# Mutations in a minibinder against a Nitrobacteraceae BLUF domain-containing protein

Target, a BLUF domain-containing protein from Nitrobacteraceae: MFRIVYVSSAVEPFSEGELRQLLGEARSRNEACRVTGMLVYSQAKFLQALEGEPAAVASTFDRISADRRHRNVKTLQRGIFSDQLFGNWAMGFHSDLKAPGQISINSRISLDALDGLTALDFLRSCSRTQTG

Starting minibinder: QNAMLRILRNMRPEIKKRSPRERPRRMRSLRRMFFGEEEEEEEDEEGDEERIDRLFEKIERVVRQ

This is the structural model for those sequences.
């Protein structure tokens, strides 16, 4: 199994409806290619892990990297692994979209400040929140 | 209702499971993520559970605001 973890910046902030549409498209494609993973969106940044057969993950990542709705794609971790971390979902999802008008220090969360191993810990915690 | 608080609840024990050598890097990464602090010098601090708990409590206070 091969895993890529990356972070990127949305060109324009996504609405809740746009995120649901993105997830539906991603889940359909990932299911067909037997790719699993977890996607987090926060503060106009995406953090995502992709797992599966190396060729399938690479093809999926190439498509994602070419998507013009985000920029500054940065790989945080990649490699061969023995354990699948996100195997129950074709694509898990978490968003921290909050009520309009609230200003909090959460607005300063920087997903691209995470190193790859910490990003994996965070993504796993997000995945478990969806199952809890 | 706060999804970030639930994520943090799940994450705290995972960080505690990491070896003392692995925990400092994760704690620095979390500090940068939530507070935007400059990268701290690598200190040979042996992680302890009290330091982890204080960090998560600080993060949770900010998340609740």

All structures and effects on binding described here are computational predictions, not measurements.

## E to D at position 57

Binder E57, in helix 3, has no persistent contact with the target. The candidate carrying the shorter aspartate outperforms the starting design in silico and becomes the parent sequence. D57 does not engage the target either, so the contacts leave this gain unexplained.

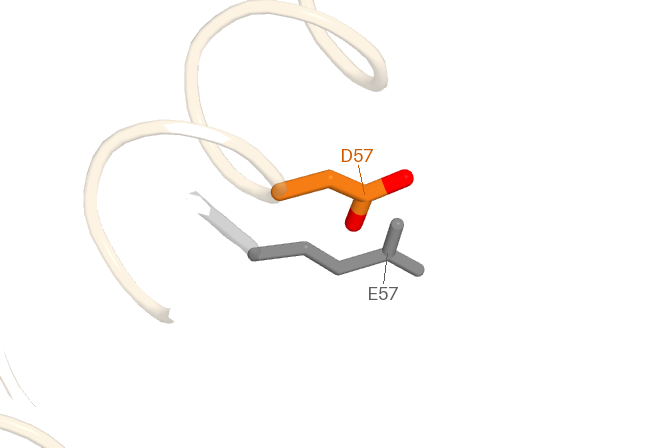
E to D at position 57, with no target residue near enough to draw; close-ups show old side chains in gray, new ones in orange and target residues in blue. Only one of the repeated predictions is pictured each time, with dashes for its possible hydrogen bonds; a bond that most other predictions lack is treated as absent in the text.

## R to N at position 26, M to T at position 33

In helix 2, binder R26 lies against target L117 and T118 and forms a salt bridge with D121. Binder M33 contacts target I109, S110, L114 and F122, with a backbone hydrogen bond to S110. The candidate is far inferior by the score and is discarded. It cannot be docked reliably, possibly because short, polar threonine cannot fill methionine's hydrophobic site, although either mutation could contribute.

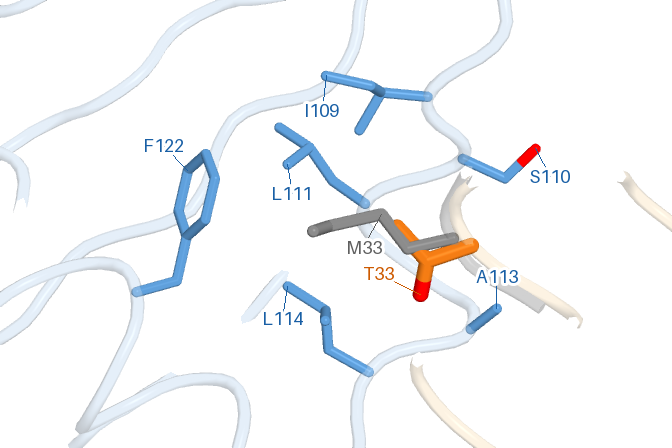
M to T at position 33, near target I109, S110, L114 and F122.

## A to V at position 3, R to E at position 6, R to M at position 26

In helix 1, binder A3 grazes target H94 and I103 through I105, and binder R6 grazes target I103 and T129. Binder R26 meets target L117, T118 and D121. Together the mutations are predicted to stabilize the complex, and all are kept.

Binder V3 now packs against target H94, I103 and I105, and binder E6 against target T129. Binder M26 retains arginine's neighbors without the salt bridge, while binder R18 and E22 reach target L117. Better nonpolar packing is a plausible cause, but no single mutation can be credited.

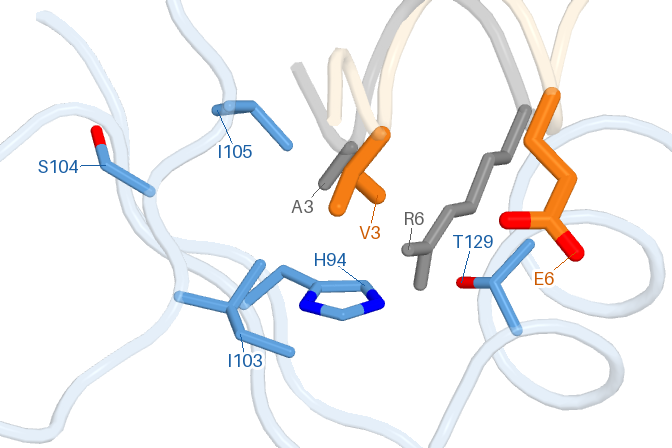
A to V at position 3 and R to E at position 6, with target H94, I103, I105 and T129.

## V to Y at position 3, R to H at position 25

Binder V3 rests on target H94, I103 and I105, and binder R25, in helix 2, forms a salt bridge with target D115. This candidate underperforms severely in silico and is dropped. Both new side chains only brush the target, and binder M26 loses target T118, though binder S29 gains a hydrogen bond to target D115. Tyrosine may be too large for valine's place beside the isoleucines.

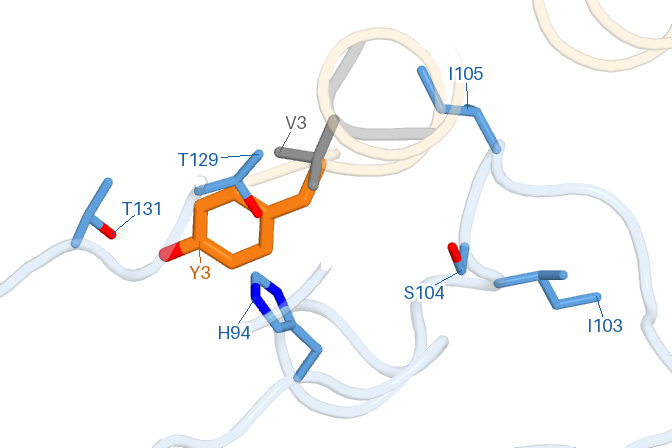
V to Y at position 3, among target H94, I103, I105, T129 and T131.

## E to D at position 14

Binder E14, in helix 1, makes glancing contact with target D121 and R124. Shortening it leaves the score essentially unchanged, and the parent sequence stays. D14 forms a salt bridge with target R128, which apparently brings no net benefit.

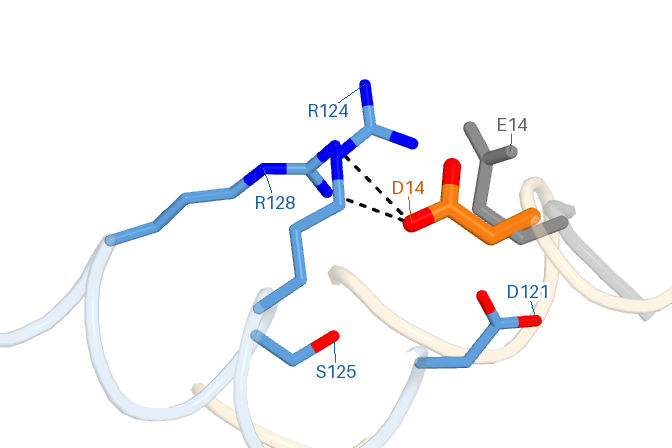
E to D at position 14, beside target D121, R124 and R128.

## M to Q at position 33

Binder M33 sits among target I109, L114 and F122, its backbone bonded to that of target S110. Glutamine is predicted to destabilize the complex greatly and is not adopted. No dependable binding mode emerges. Because the two side chains are similar in size, this single mutation suggests that the site tolerates a polar amide poorly.

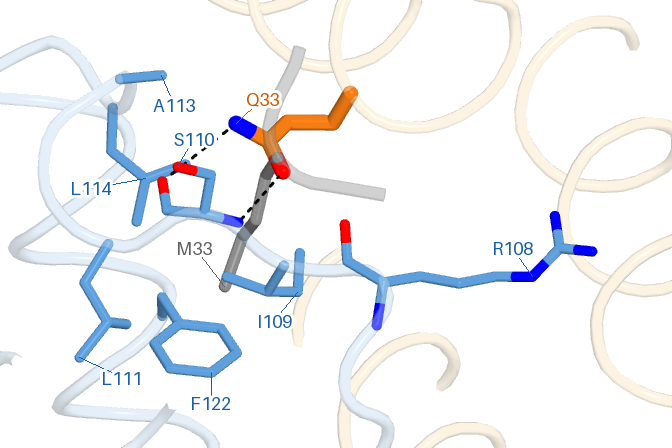
M to Q at position 33, with target I109, L114 and F122.

## N to L at position 10, R to Y at position 18

Binder N10, in helix 1, contacts target S125 and R128. Binder R18, in the following loop, touches target L117 and pairs with the charge of D121. The candidate is superior by the score and becomes the parent sequence.

Binder L10 keeps asparagine's partners, and Y18 keeps target L117 without the salt bridge. Binder E6 loses its packing with target T129, and binder M26 with target T118 and D121, while binder E14 now lies near the like-charged D121. Leucine's helix preference or tyrosine's broad ring may outweigh these costs.

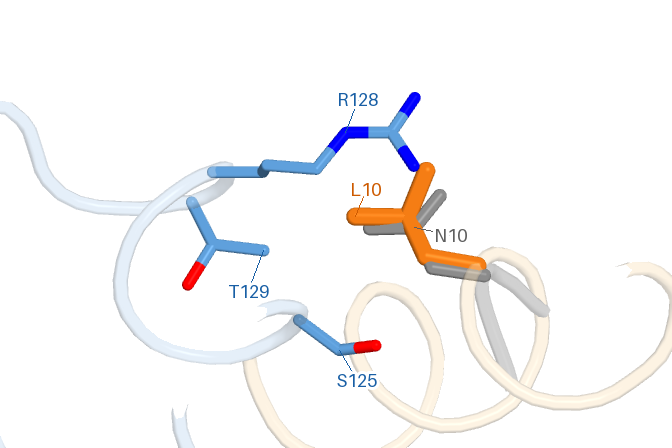
N to L at position 10, near target S125, R128 and T129.

## S to Q at position 29, M to F at position 33

Binder S29, in helix 2, fits against target L114 and T118 and hydrogen-bonds to the D115 backbone. Binder M33 occupies the target patch of I109, L114 and F122. In silico the pair underperforms by a wide margin and is rejected. Its placement on the target is uncertain. A rigid ring may fit less well than flexible methionine, but the glutamine could also be responsible.

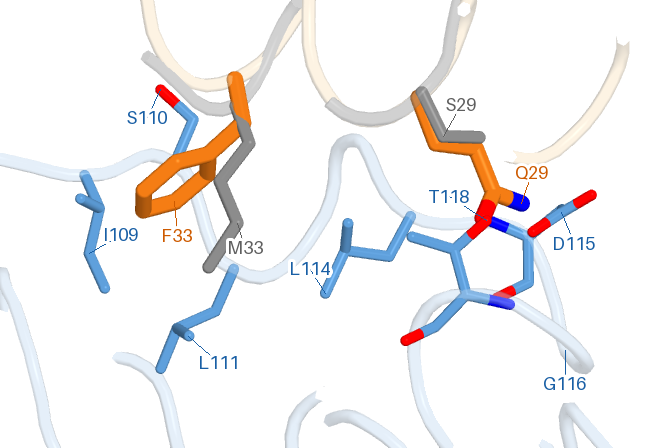
S to Q at position 29 and M to F at position 33, overlaid on the parent's pose near target I109, L114, D115 and T118.

## L to D at position 10, S to Y at position 29

Binder L10 lies along target S125 and R128, and binder S29 meets target L114, D115 and T118. A large destabilization is predicted, so the parent sequence stands. There is no reliable bound structure to interpret, but aspartate could weaken helix 1 and tyrosine could crowd the target surface.

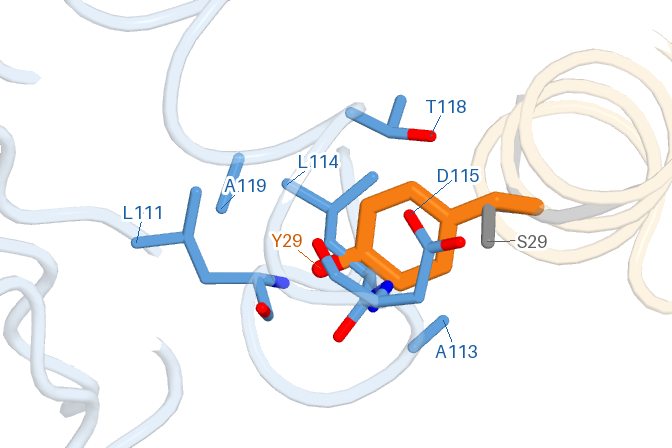
S to Y at position 29, superimposed on the parent's pose by target L114, D115 and T118.

## I to H at position 7, M to K at position 11

On helix 1, binder I7 contacts target F122, S125 and C126, and binder M11 contacts target D121 and F122. By the score the candidate is greatly inferior, and it is set aside. Its docking is unresolved. Both mutations replace nonpolar side chains around target F122 with polar or charged ones, which probably cost more to bury.

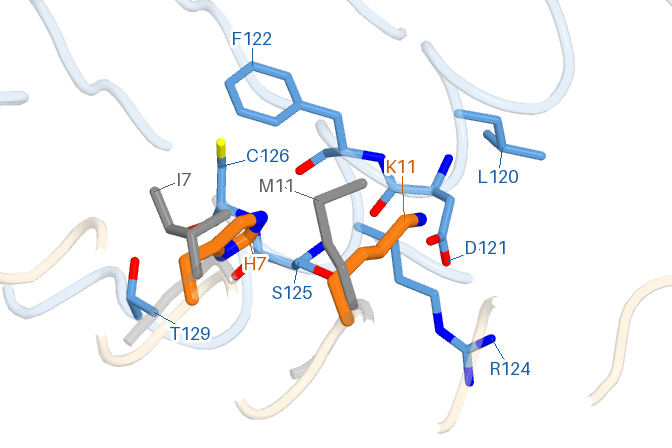
I to H at position 7 and M to K at position 11, placed on the parent's pose beside target D121, F122, S125 and C126.

## V to K at position 3, M to N at position 26

Binder V3 touches target H94, I103, I105 and T129, while binder M26 touches target L117. The mutations are predicted to destabilize the complex strongly and are not kept. The binder finds no well-defined position, perhaps because both helices give up hydrophobic contact at once.

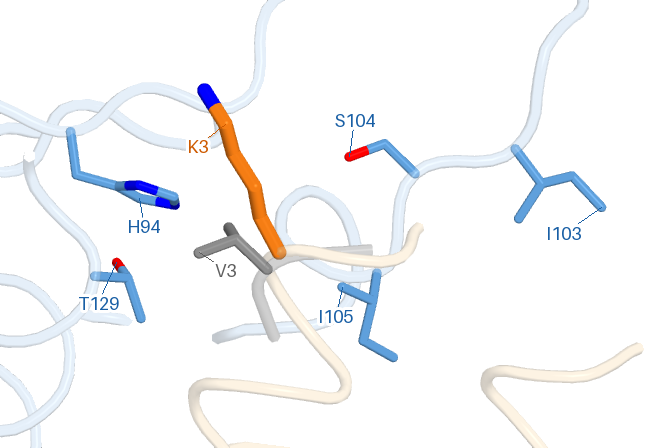
V to K at position 3, with target H94, I103, I105 and T129.

## M to D at position 4, L to P at position 10, Y to R at position 18

Binder M4, in helix 1, nestles among target I105, I109 and F122. Binder L10 meets target S125 and R128, and binder Y18 meets target L117. The candidate underperforms heavily in silico and is discarded. No trustworthy arrangement results. A charge in a hydrophobic site and a proline within a helix are both likely liabilities, though their effects cannot be separated.

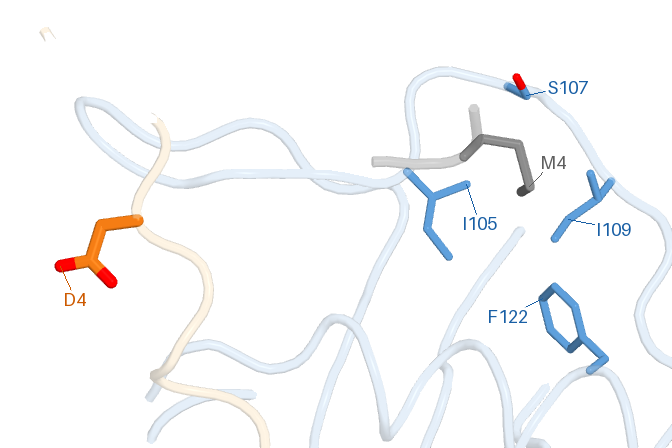
M to D at position 4, overlaid on the parent's pose among target I105, S107, I109 and F122.

## E to S at position 14, E to N at position 49

Binder E14 now forms a salt bridge with target R124 but also lies close to the acidic target D121. Binder E49, in helix 3, has no consistent target partner. The candidate outperforms the parent sequence in silico and replaces it.

Binder S14 hydrogen-bonds to both target D121 and R124. Binder Y18 adds a hydrogen bond to target D121, and binder M4 reaches target S107. Trading repulsion for hydrogen bonds may explain the gain, although position 49 could contribute.

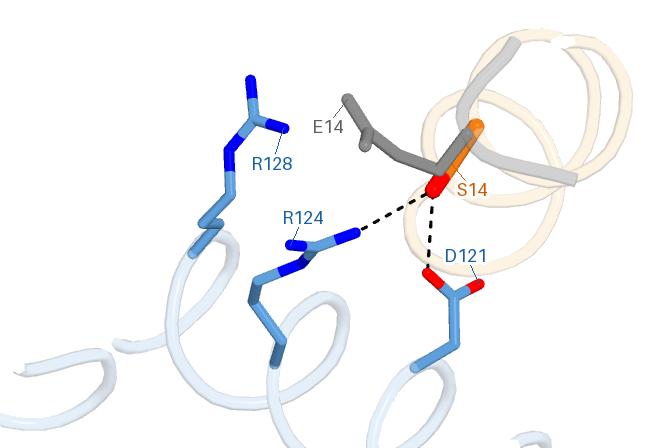
E to S at position 14, beside target D121, R124 and R128.

## R to H at position 25, S to L at position 29

Binder R25 skims target D115 and L117, and binder S29 contacts target L114, T118 and the D115 backbone. The candidate is comparable by the score and is not carried forward. Binder H25 hydrogen-bonds to target D115, binder L29 packs against target L114, D115 and T118, and binder M11 loses target D121. Position 29 can evidently hold a larger residue in this pairing. The tolerance of H25 also points toward Y3 as the cause of the earlier loss involving both.

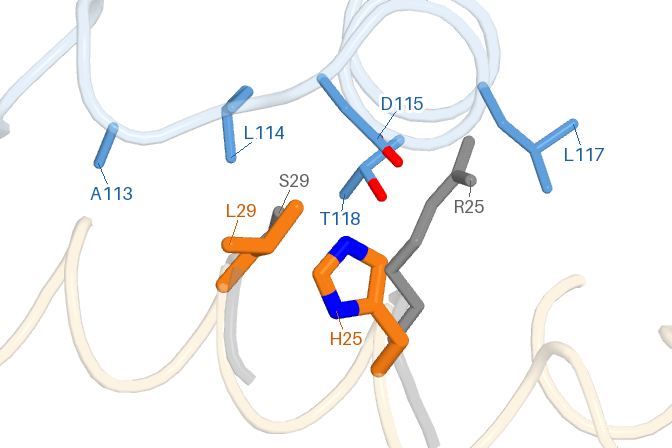
R to H at position 25 and S to L at position 29, with target L114, D115, L117 and T118.

## M to F at position 4

Binder M4 contacts target I105, S107, I109 and F122. Phenylalanine is predicted to destabilize the complex, so methionine remains. The ring keeps only target I109 and F122, and binder V3 loses target I103, I105 and T129, although binder M26 regains target D121. The bulkier side chain may displace the start of helix 1.

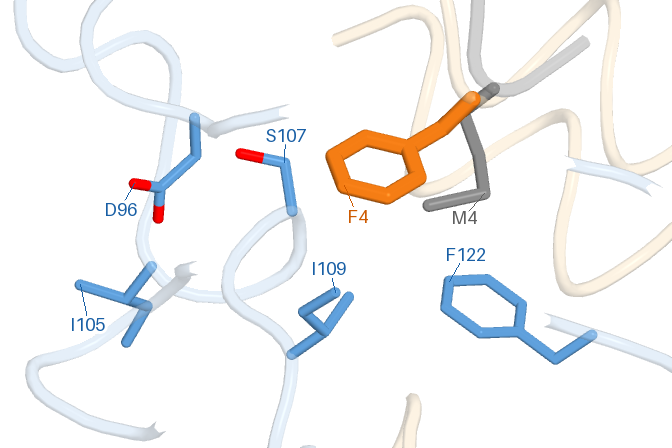
M to F at position 4, among target I105, S107, I109 and F122.

## Q to S at position 1

The binder's N-terminal Q1 lightly brushes target I103, S104 and N106. Serine performs about equally in silico, and the parent sequence is retained. S1 has no lasting target contact and binder V3 loses target T129, suggesting that neither interaction matters much.

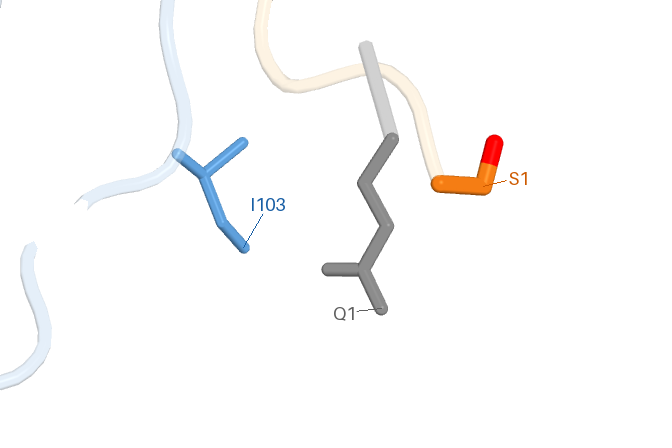
Q to S at position 1, near target I103.

## R to K at position 25

Binder R25 is in marginal contact with target D115 and L117. Predicted stability hardly changes with lysine, which is not adopted. K25 only grazes target D115, to which binder S29 gains a hydrogen bond. The result fits a conservative exchange at the interface edge.

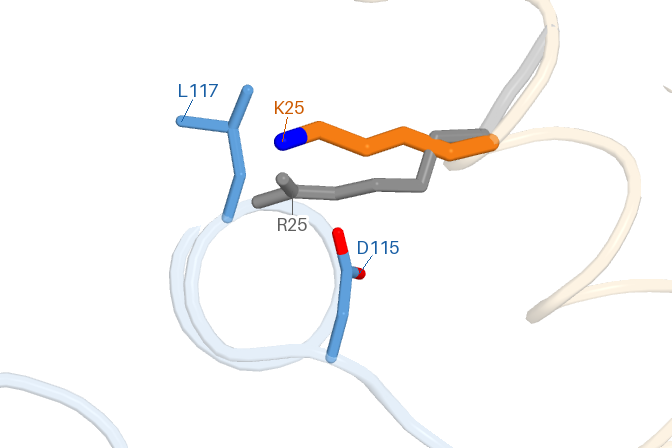
R to K at position 25, beside target D115 and L117.

## F to L at position 35, E to N at position 42, G to S at position 47

Binder F35, in helix 2, and the loop residues E42 and G47 make no sustained target contact. The candidate is about level by the score, leaving the parent sequence in place. The new residues likewise stay off the interface, which probably explains the result, though binder S29 gains a hydrogen bond to target D115.

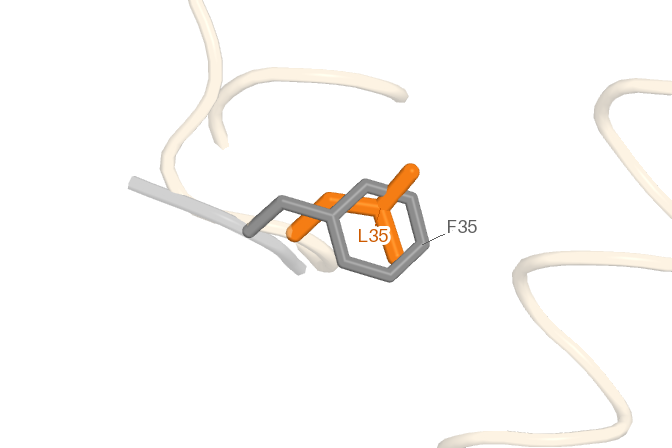
F to L at position 35, with no target residue close enough to show.

## E to R at position 6, R to K at position 32, F to R at position 34

Binder E6 grazes target T129. In helix 2, binder R32 grazes target S110 and A113, and binder F34 rests on target I109. This candidate is inferior by the score and is rejected.

Binder R34 leaves target I109 for R108, hydrogen-bonding to its backbone, and binder K32 only skims target A113. Binder R6 and I7 gain packing with target T129 and H94, respectively, but binder V3 loses target I103, I105 and T129. The new contacts seem not to repay the lost hydrophobic packing.

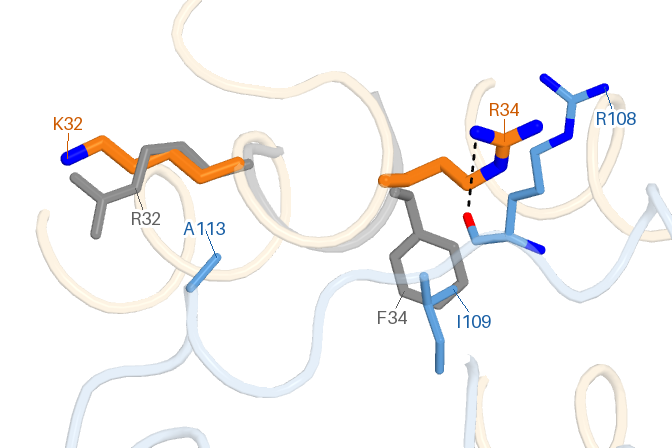
R to K at position 32 and F to R at position 34, near target R108, I109 and A113.

## The final design and what the target favors

The best design is the candidate that introduces S14 and N49: QNVMLEILRLMRPSIKKYSPRERPRMMRSLRRMFFGEEEEEEEDEEGDNERIDRLFDKIERVVRQ

It also carries V3, E6, L10, Y18, M26 and D57 from earlier candidates. It is far superior to the starting design by the score, and its interface is predicted with confidence.

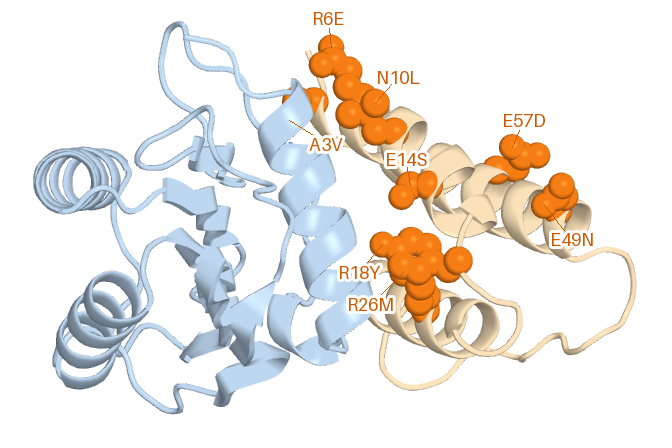
The final complex, with the target in pale blue, the binder in pale orange and side chains that differ from the start as orange spheres.

The predictions favor a two-helix face that covers the target's hydrophobic surface. Binder M4, I7, M11 and M33 surround target F122, while binder V3 covers target I103 and I105, binder F34 covers target I109, and binder L30 rests on target T118. The clearest preferences, each from a single mutation, are methionine over glutamine at position 33 and over phenylalanine at position 4.

Along the target stretch from L117 to R128, the favored combinations use uncharged binder residues: leucine at 10, a small hydrogen-bonding serine at 14, tyrosine at 18 and methionine at 26. Salt bridges there appear dispensable. Serine at binder position 29 bonds to the target D115 backbone, though leucine is tolerated alongside H25. Binder positions 1, 25, 35, 42 and 47 appear permissive.

The predictions disfavor polar or charged replacements at the hydrophobic positions, aromatic bulk near the start of helix 1, and combinations that place proline or aspartate at position 10, or glutamine or tyrosine at position 29. Most of these cautions rest on mutations made together, so they apply less certainly to each mutation alone.